User: How does a small protein grip a surface where broad aromatic rings lie among arginine and aspartate side chains? The target is an L,D-TPase catalytic domain-containing protein from Chloroflexota, and the binder is a 93-residue helical minibinder.

Target: MPTDTATATDTPWPTNTPKPYSAEQQKIPQTSSDLSGHWIDVNLSEQRLYAYDGATLVSSFLVSTGTSAHPTVTGTYAVYVKYVYTDMRGPGYYLPDVPYTMYFYQGYGIHGTYWHDNFGTPMSHGCVNMRTSEAEWVFNFSKVGTPVIVHY

Starting binder: SDLEAILASLAALRRRAPSFTDADFERFVRFQDRQGIKRREGQYPEFDSPSEVFRFALDASERAARDLAAAGNEARLRRRREEHAGLLEELQR

Predicted starting complex, target first:
């Protein structure tokens, strides 16, 4: 379990501009030095998350990402905070004790899911929903700083 | 057990849900704030009525409690027991 939770917080809804990126920046570069360790590839078109060690595919999982109305943002990110359990609460919802949550950009995260099992279909407001056992695996595979690449 | 106590509290809270008012919803939200439950952007259906929001929250709470119990996380389960009992008291006033 990561020990540095420094600012994994209920920050206000983001008032800051999203991280800028372009379609070309969404592609995984063929540069082993940037991605030489563990990293994560989220393919929105396939609804699959791939776990890599360098150029070696270690595992992959069906996921459920953001709907077209609430898309999972494409770009190059990194895990900035990890929670074995966290609450997700907003103006019209409450999901307590969401397991194995890793946030990679603003309020976008990869996490376990106890409230639906429709993996392979976009269903979220932007997070990457995983089966809880598979989220646990990815959580233990990753650390703060693990790159997360989101693309179509 | 802590799970059994949570389920009993949730059952009592569910009986309240059909008559859940805007004022009850404000009390629920303030209770969550006092408990230190932080707001986080996530992925949820959005509901148009306080009663639907409350029912979703209770269903989520039951599923979460069952997962905590299965994982053997006694400390978090105890905290949720206290939380749900406190919410029941809050809304019965």
């Amino acid at each position: 379990m990561p020990t540095d939770t420094a600012t994994a917080t209920d920050t206000p809804w983001p008032t800051n501009t999203p991280k800028p990126y372009s379609a070309e920046q969404q592609k995984i570069p063929q540069t082993s030095s940037d991605l030489s360790g563990h990293w994560i590839d989220v393919n929105l078109s396939e609804q699959r998350l791939y776990a890599y060690d360098g150029a070696t595919l270690v595992s992959s999982f069906l996921v459920s990402t953001g709907t077209s109305a609430h898309p999972t943002v494409t770009g190059t990110y990194a895990v900035y905070v990890k929670y074995v359990y966290t609450d997700m609460r907003g103006p019209g919802y409450y999901l307590p004790d969401v397991p194995y949550t890793m946030y990679f950009y603003q309020g976008y995260g990869i996490h376990g899911t106890y409230w639906h099992d429709n993996f392979g279909t976009p269903m979220s407001h932007g997070c990457v929903n995983m089966r809880t056992s598979e989220a646990e695996w990815v959580f233990n595979f990753s650390k703060v700083g693990t790159p997360v690449i989101v693309h179509y | 057990s802590d799970l059994e106590a949570i389920l009993a509290s949730l059952a009592a809270l569910r009986r309240r849900a059909p008559s859940f008012t805007d004022a009850d919803f404000e009390r629920f939200v303030r209770f969550q704030d006092r408990q230190g439950i932080k707001r986080r952007e996530g992925q949820y259906p959005e509901f148009d009525s306080p009663s639907e929001v409350f029912r979703f929250a209770l269903d989520a709470s039951e599923r979460a409690a069952r997962d905590l119990a299965a994982a053997g996380n006694e400390a978090r389960l105890r905290r949720r027991r206290e939380e749900h009992a406190g919410l029941l008291e809050e809304l019965q006033r």

Advisor: It has to cover the rings while leaving each charge with a partner or access to water. All structures and outcomes here are computed predictions, with no binding measurements behind them. Each trial is compared with the parent, the best design up to that point.

User: What happens with E41L and E46N together?

Advisor: Both sit in the binder's long loop, where Glu41 grazes target Tyr93, Tyr103 and Gly107, and Glu46 rests on target His125. The pair is computed to be strongly unfavorable. The variant has no reliable placement, so contacts cannot explain the result, and neither mutation can be blamed alone.

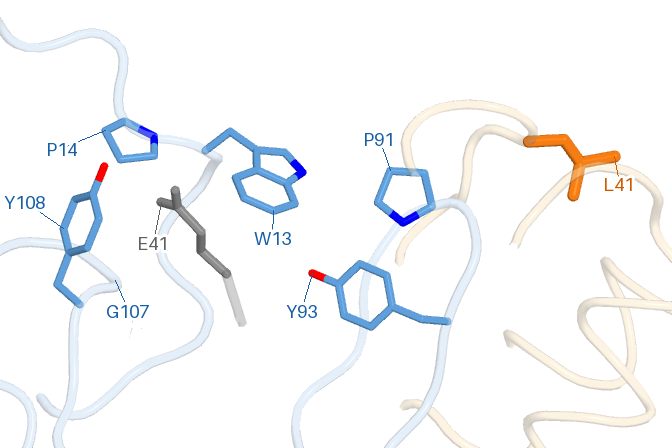
E41L, laid onto the parent's pose near target Tyr93, Gly107 and Tyr108, with the old side chain gray, the new one orange and target residues blue. The close-ups each come from a single predicted structure, whose polar contacts are dashed; the discussion ignores those that don't recur across predictions.

User: What about V29E with V53A?

Advisor: Binder Val29, in helix 2, hydrogen-bonds through its backbone to target Arg89, and Val53, in helix 3, lies against target Gly92. This variant ranks higher and becomes the parent. Both contacts persist, and binder Phe25 now reaches Gly92 too. Glutamate may suit the nearby arginine, or alanine may allow a closer approach, but the trial does not separate them.

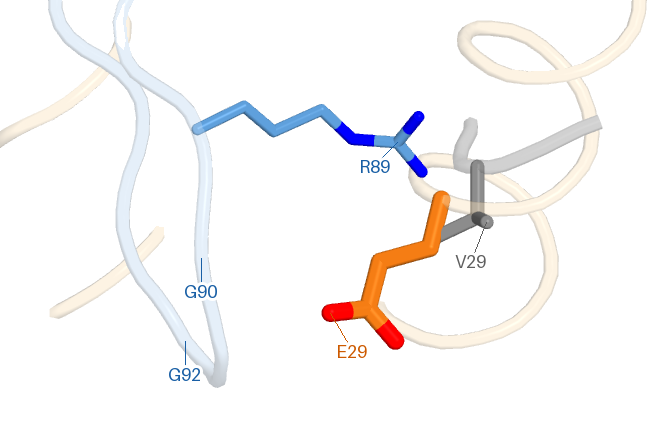
V29E beside target Arg89, Gly90 and Gly92.

User: How does F56V fare?

Advisor: Binder Phe56, in helix 3, leans on target Leu95. The predicted effect is strongly negative. Valine keeps no consistent contact with the target, probably because it is too short to reach the leucine.

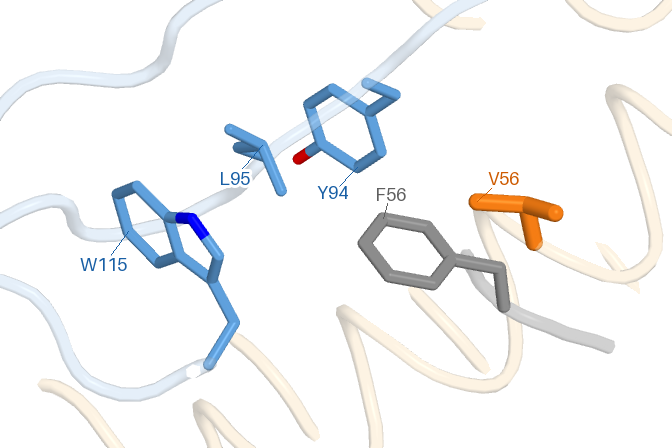
F56V with target Tyr94, Leu95 and Trp115.

User: And L68Y?

Advisor: Farther along helix 3, binder Leu68 sits against target Tyr85 and Asp97. The mutation comes out far behind in the prediction. No dependable pose emerges, so it is only a guess that the long, rigid ring cannot fit there.

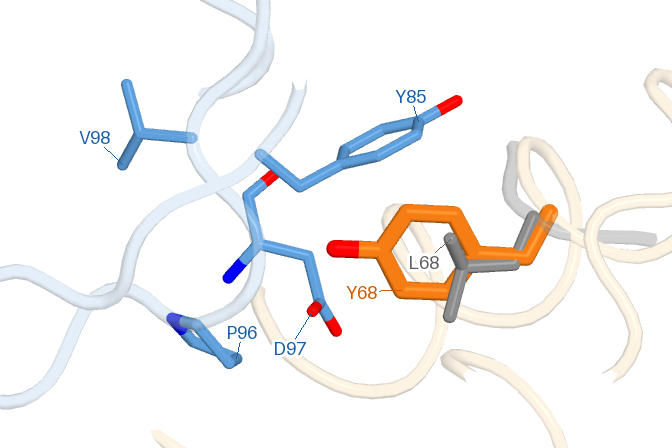
L68Y, laid onto the parent's pose near target Tyr85, Pro96 and Asp97.

User: What does L68H do at the same position?

Advisor: It replaces the same leucine against target Tyr85 and Asp97, and it ranks lower. Histidine keeps both contacts and adds a hydrogen bond to Asp97, while binder Gln32 meets target Tyr94. The new bond may not repay the cost of taking a polar ring out of water.

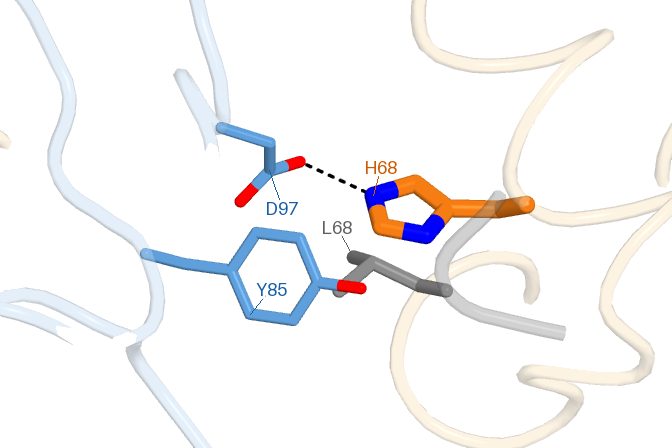
L68H beside target Tyr85 and Asp97.

User: How about A64V?

Advisor: Binder Ala64, in helix 3, nestles against target Pro96 and Tyr114. The mutation is predicted to be very damaging. Valine keeps those neighbors and adds target Asp97; binder Phe28 and Gln32 reach target Tyr94, and binder Glu29 hydrogen-bonds to the backbone of target Gly92. More contacts need not mean a better fit. A branched side chain may crowd this spot, and valine also suits helices less well than alanine.

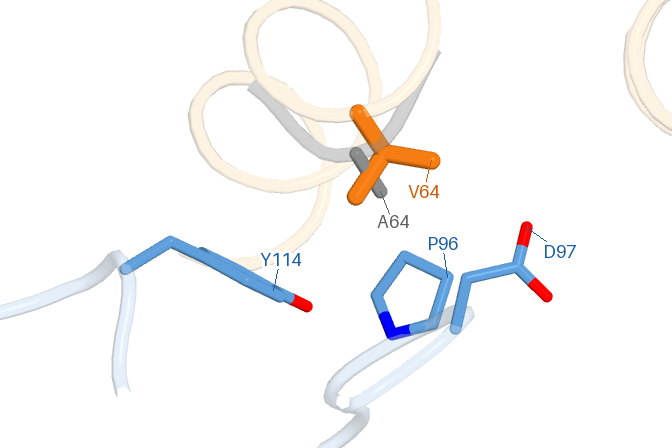
A64V among target Pro96, Asp97 and Tyr114.

User: What is the outcome for F56M?

Advisor: This removes the binder's ring from target Leu95, and it is computed to be unfavorable, though less so than valine. Methionine makes no lasting target contact either. A flexible hydrophobic chain apparently cannot stand in for the broad ring.

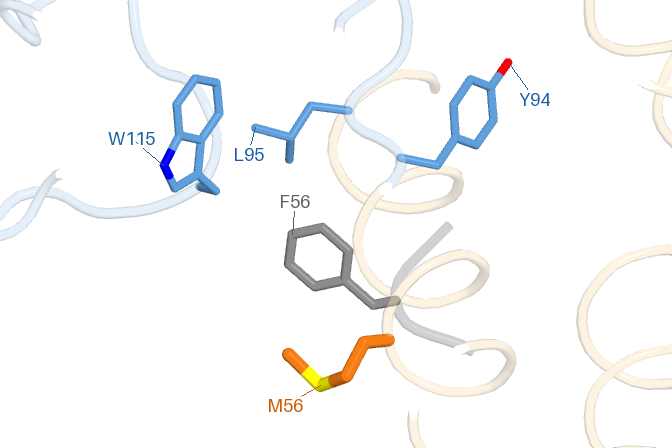
F56M with target Tyr94, Leu95 and Trp115.

User: And Q35F?

Advisor: Binder Gln35, in helix 2, has no regular partner on the target. The variant ranks much lower and cannot be placed with confidence. The contacts offer no explanation, although exposing a hydrophobic ring could disturb the binder itself.

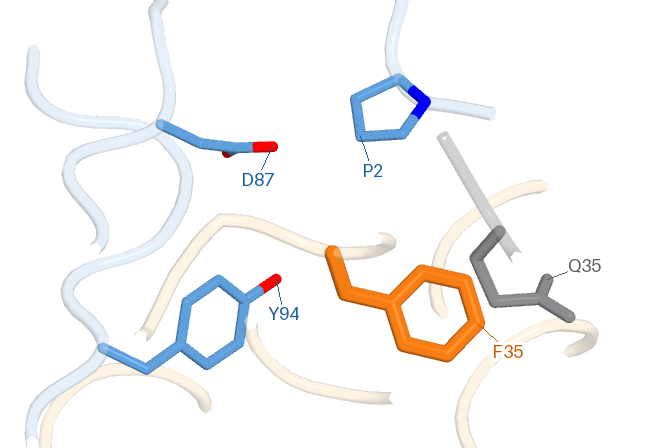
Q35F, laid onto the parent's pose near target Pro2, Asp87 and Tyr94.

User: What happens with Q43I?

Advisor: Gln43, in the binder's loop, brushes target Met88, Leu95, His111, Trp115, His125 and Cys127. The mutation is predicted to be advantageous and is carried forward. The binder shifts, leaving isoleucine lightly touching target His70 and His125, and binder Tyr44 against target Gly90. Hydrogen bonds from binder Arg40 to target Thr86 and binder Glu83 to target Tyr94 disappear. With isoleucine's own contacts so light, the benefit may come from how the loop settles.

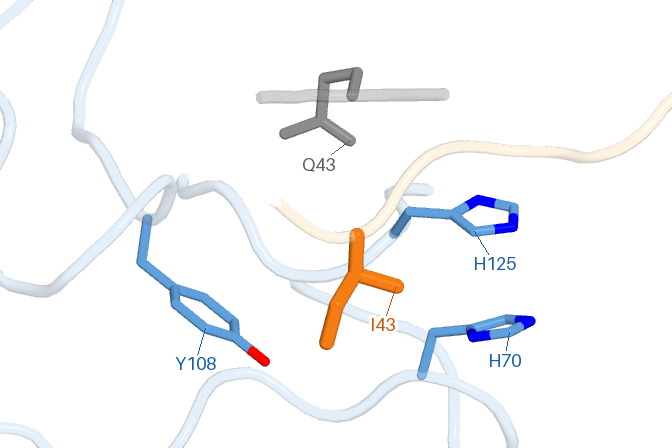
Q43I near target His70, Tyr108 and His125, with the old binder laid onto the new pose.

User: How does P45F compare with that parent?

Advisor: Pro45, in the same binder loop, lies on target Tyr93 and His125. The variant comes out ahead in the prediction and becomes the parent. Phenylalanine keeps both partners as the pose moves. Binder Asp22 hydrogen-bonds to target Trp13, binder Phe25 rests on that tryptophan, and binder Arg40 meets target Gly107. Meanwhile binder Tyr44 leaves target Gly90 and Tyr93, and binder Phe47 leaves target Gly92. The larger ring may cover its aromatic neighbors better, or removing proline may free the loop.

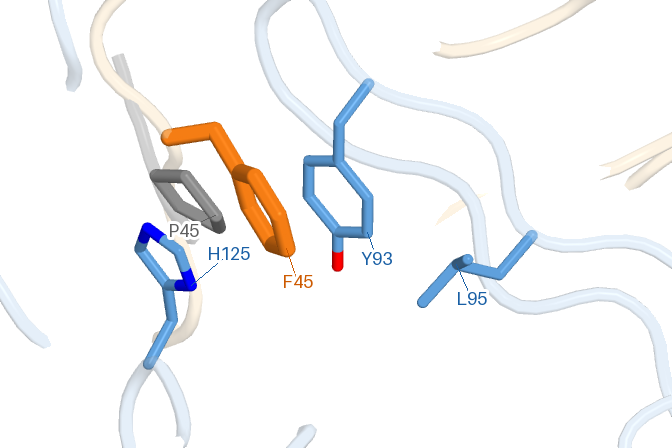
P45F near target Tyr93, Leu95 and His125, with the old binder laid onto the new pose.

User: What about F56G?

Advisor: Binder Phe56 still touches target Leu95 in this parent. The predicted effect is large and negative, and no trustworthy pose remains. Glycine removes the side chain entirely and probably loosens helix 3 as well.

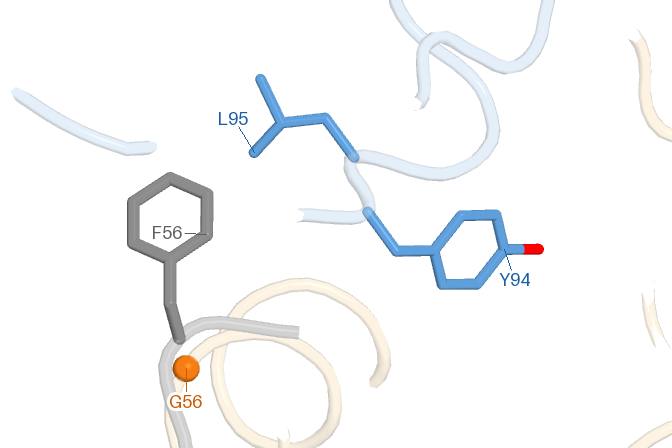
F56G with target Tyr94 and Leu95.

User: What does R63I do?

Advisor: Binder Arg63, in helix 3, lies along target Tyr114 and Trp115. Isoleucine ranks far lower, retaining only Tyr114. In the altered pose, binder Ile43 and Tyr44 gain backbone hydrogen bonds to target Tyr93 and His125, respectively, but binder Asp22 and Phe25 lose target Trp13, and binder Arg40 loses its hydrogen bond to target Tyr83. Arginine's length and flat, charged tip probably suit these aromatic rings better.

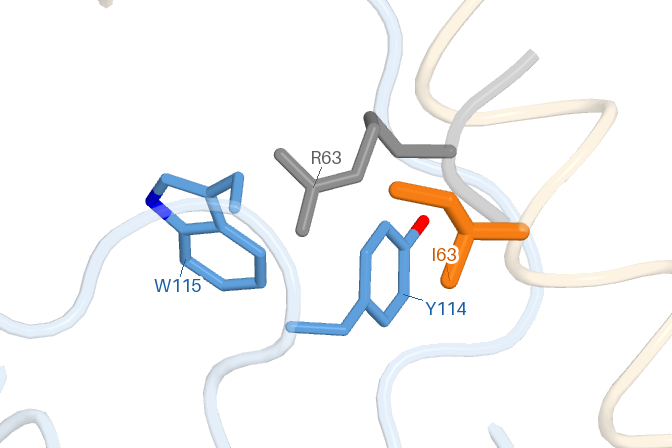
R63I beside target Tyr114 and Trp115.

User: And I37A?

Advisor: Ile37, in the binder's loop, fits against target Asp87, Arg89 and Tyr94, and its backbone hydrogen-bonds to Arg89. The mutation is computed to be highly unfavorable. Alanine holds none of these contacts. The binder moves, gaining contacts with target Tyr94, His125 and Gly92 through other residues, while its Asp22 and Phe25 leave target Trp13. Isoleucine's bulk likely anchors this end of the loop.

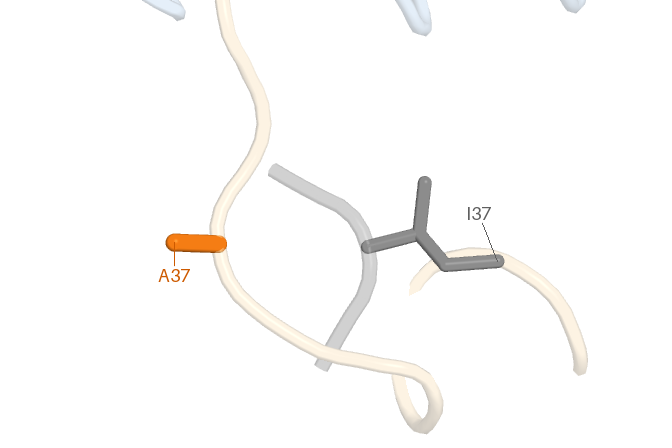
I37A, with the old binder laid onto the new pose and no target residue close enough to draw.

User: How does P50A fare?

Advisor: Binder Pro50, early in helix 3, rests on target Trp13. Alanine comes out far behind in the prediction. It has no stable target contact, and the repositioned binder loses the Asp22 and Phe25 contacts with that tryptophan, although its loop gains contacts with target Tyr93 and Leu95. Proline may supply both a surface for the tryptophan and a rigid start to the helix.

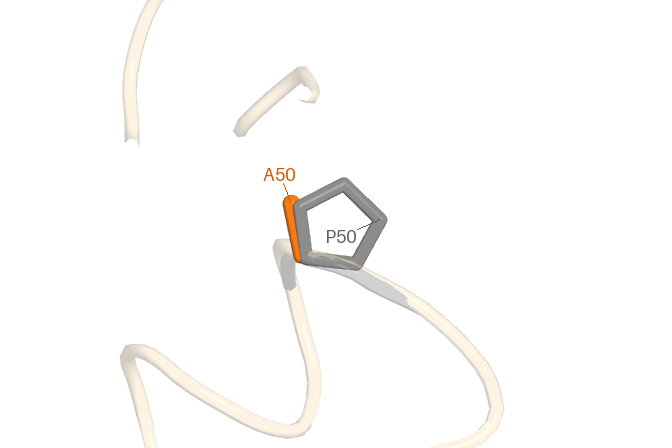
P50A, with the old binder laid onto the new pose and no target residue within drawing range.

User: What about R39E?

Advisor: Arg39, in the binder's loop, lies against target Arg89, putting like charges close together. Reversing the charge is predicted to be severely damaging. Glutamate still touches Arg89, and new contacts form with target Tyr93, Tyr94 and Leu95. However, binder Asp22 and Phe25 lose target Trp13, and binder Arg40 loses its hydrogen bond to target Tyr83. Local charge does not explain this result; the binder's arginine may help shape the loop.

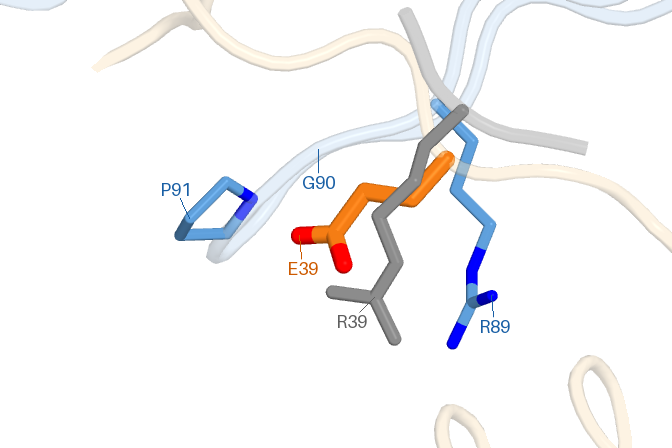
R39E beside target Arg89, Gly90 and Pro91.

User: And I37V?

Advisor: This trims one carbon from the binder isoleucine that meets target Asp87, Arg89 and Tyr94. The variant ranks much lower. Valine keeps Arg89, Tyr94 and the backbone hydrogen bond, but no longer reaches Asp87. The pose changes: binder Gln32 gains target Tyr94, binder Asp22 and Phe25 leave target Trp13, and binder Arg40 leaves target Gly107. As with alanine, the likely problem is insufficient reach.

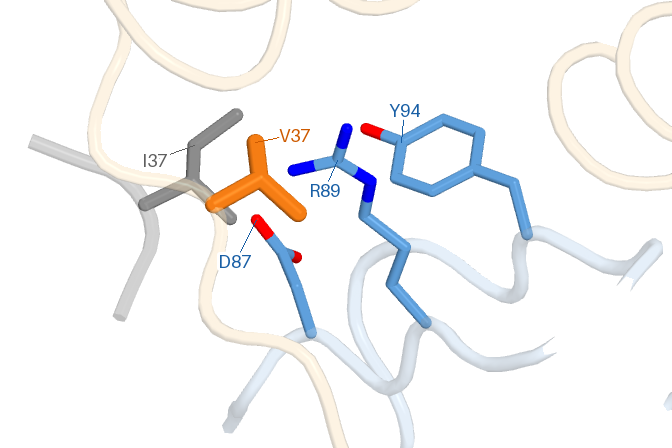
I37V among target Asp87, Arg89 and Tyr94.

User: Which design is best overall?

Advisor: The one carrying V29E, Q43I, P45F and V53A. It ranks far higher than the start, and its interface is predicted with confidence.

Final binder: SDLEAILASLAALRRRAPSFTDADFERFERFQDRQGIKRREGIYFEFDSPSEAFRFALDASERAARDLAAAGNEARLRRRREEHAGLLEELQR

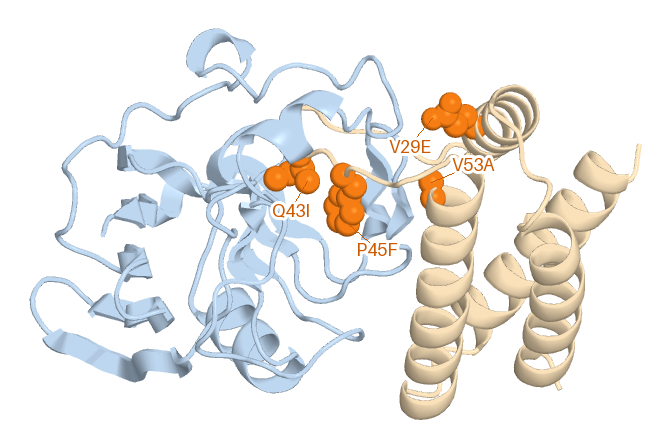
The whole final complex, with the target pale blue, the binder pale orange and the side chains of V29E, Q43I, P45F and V53A as orange spheres.

User: What does this target want from a binder?

Advisor: The predictions favor substantial hydrophobic side chains in the binder's loop. Ile37 spans target Asp87, Arg89 and Tyr94, and Phe45 covers target Tyr93 and His125. In the final pose, Ile43 also lies among those rings and target Tyr108 and Cys127.

Along binder helix 3, they favor Pro50 on target Trp13, an aromatic Phe56 on target Leu95, a long Arg63 across target Tyr114 and Trp115, a small Ala64 by target Pro96, and an aliphatic Leu68 by target Tyr85. Binder Glu29 and Ala53 are supported only as a pair. The modelled interface also includes salt bridges from binder Asp33 to target Arg89, binder Arg76 to target Asp97, and binder Arg80 to target Asp87 and Asp97, though no trial tests them.

The predictions argue against shortening binder Ile37, replacing Pro50, Phe56 or Arg63, enlarging Ala64, or putting a polar ring at position 68. They also disfavor Q35F, E41L combined with E46N, and R39E, however appealing that charge reversal looks. Across these variants, a side chain's fit appears to matter more than simply adding contacts.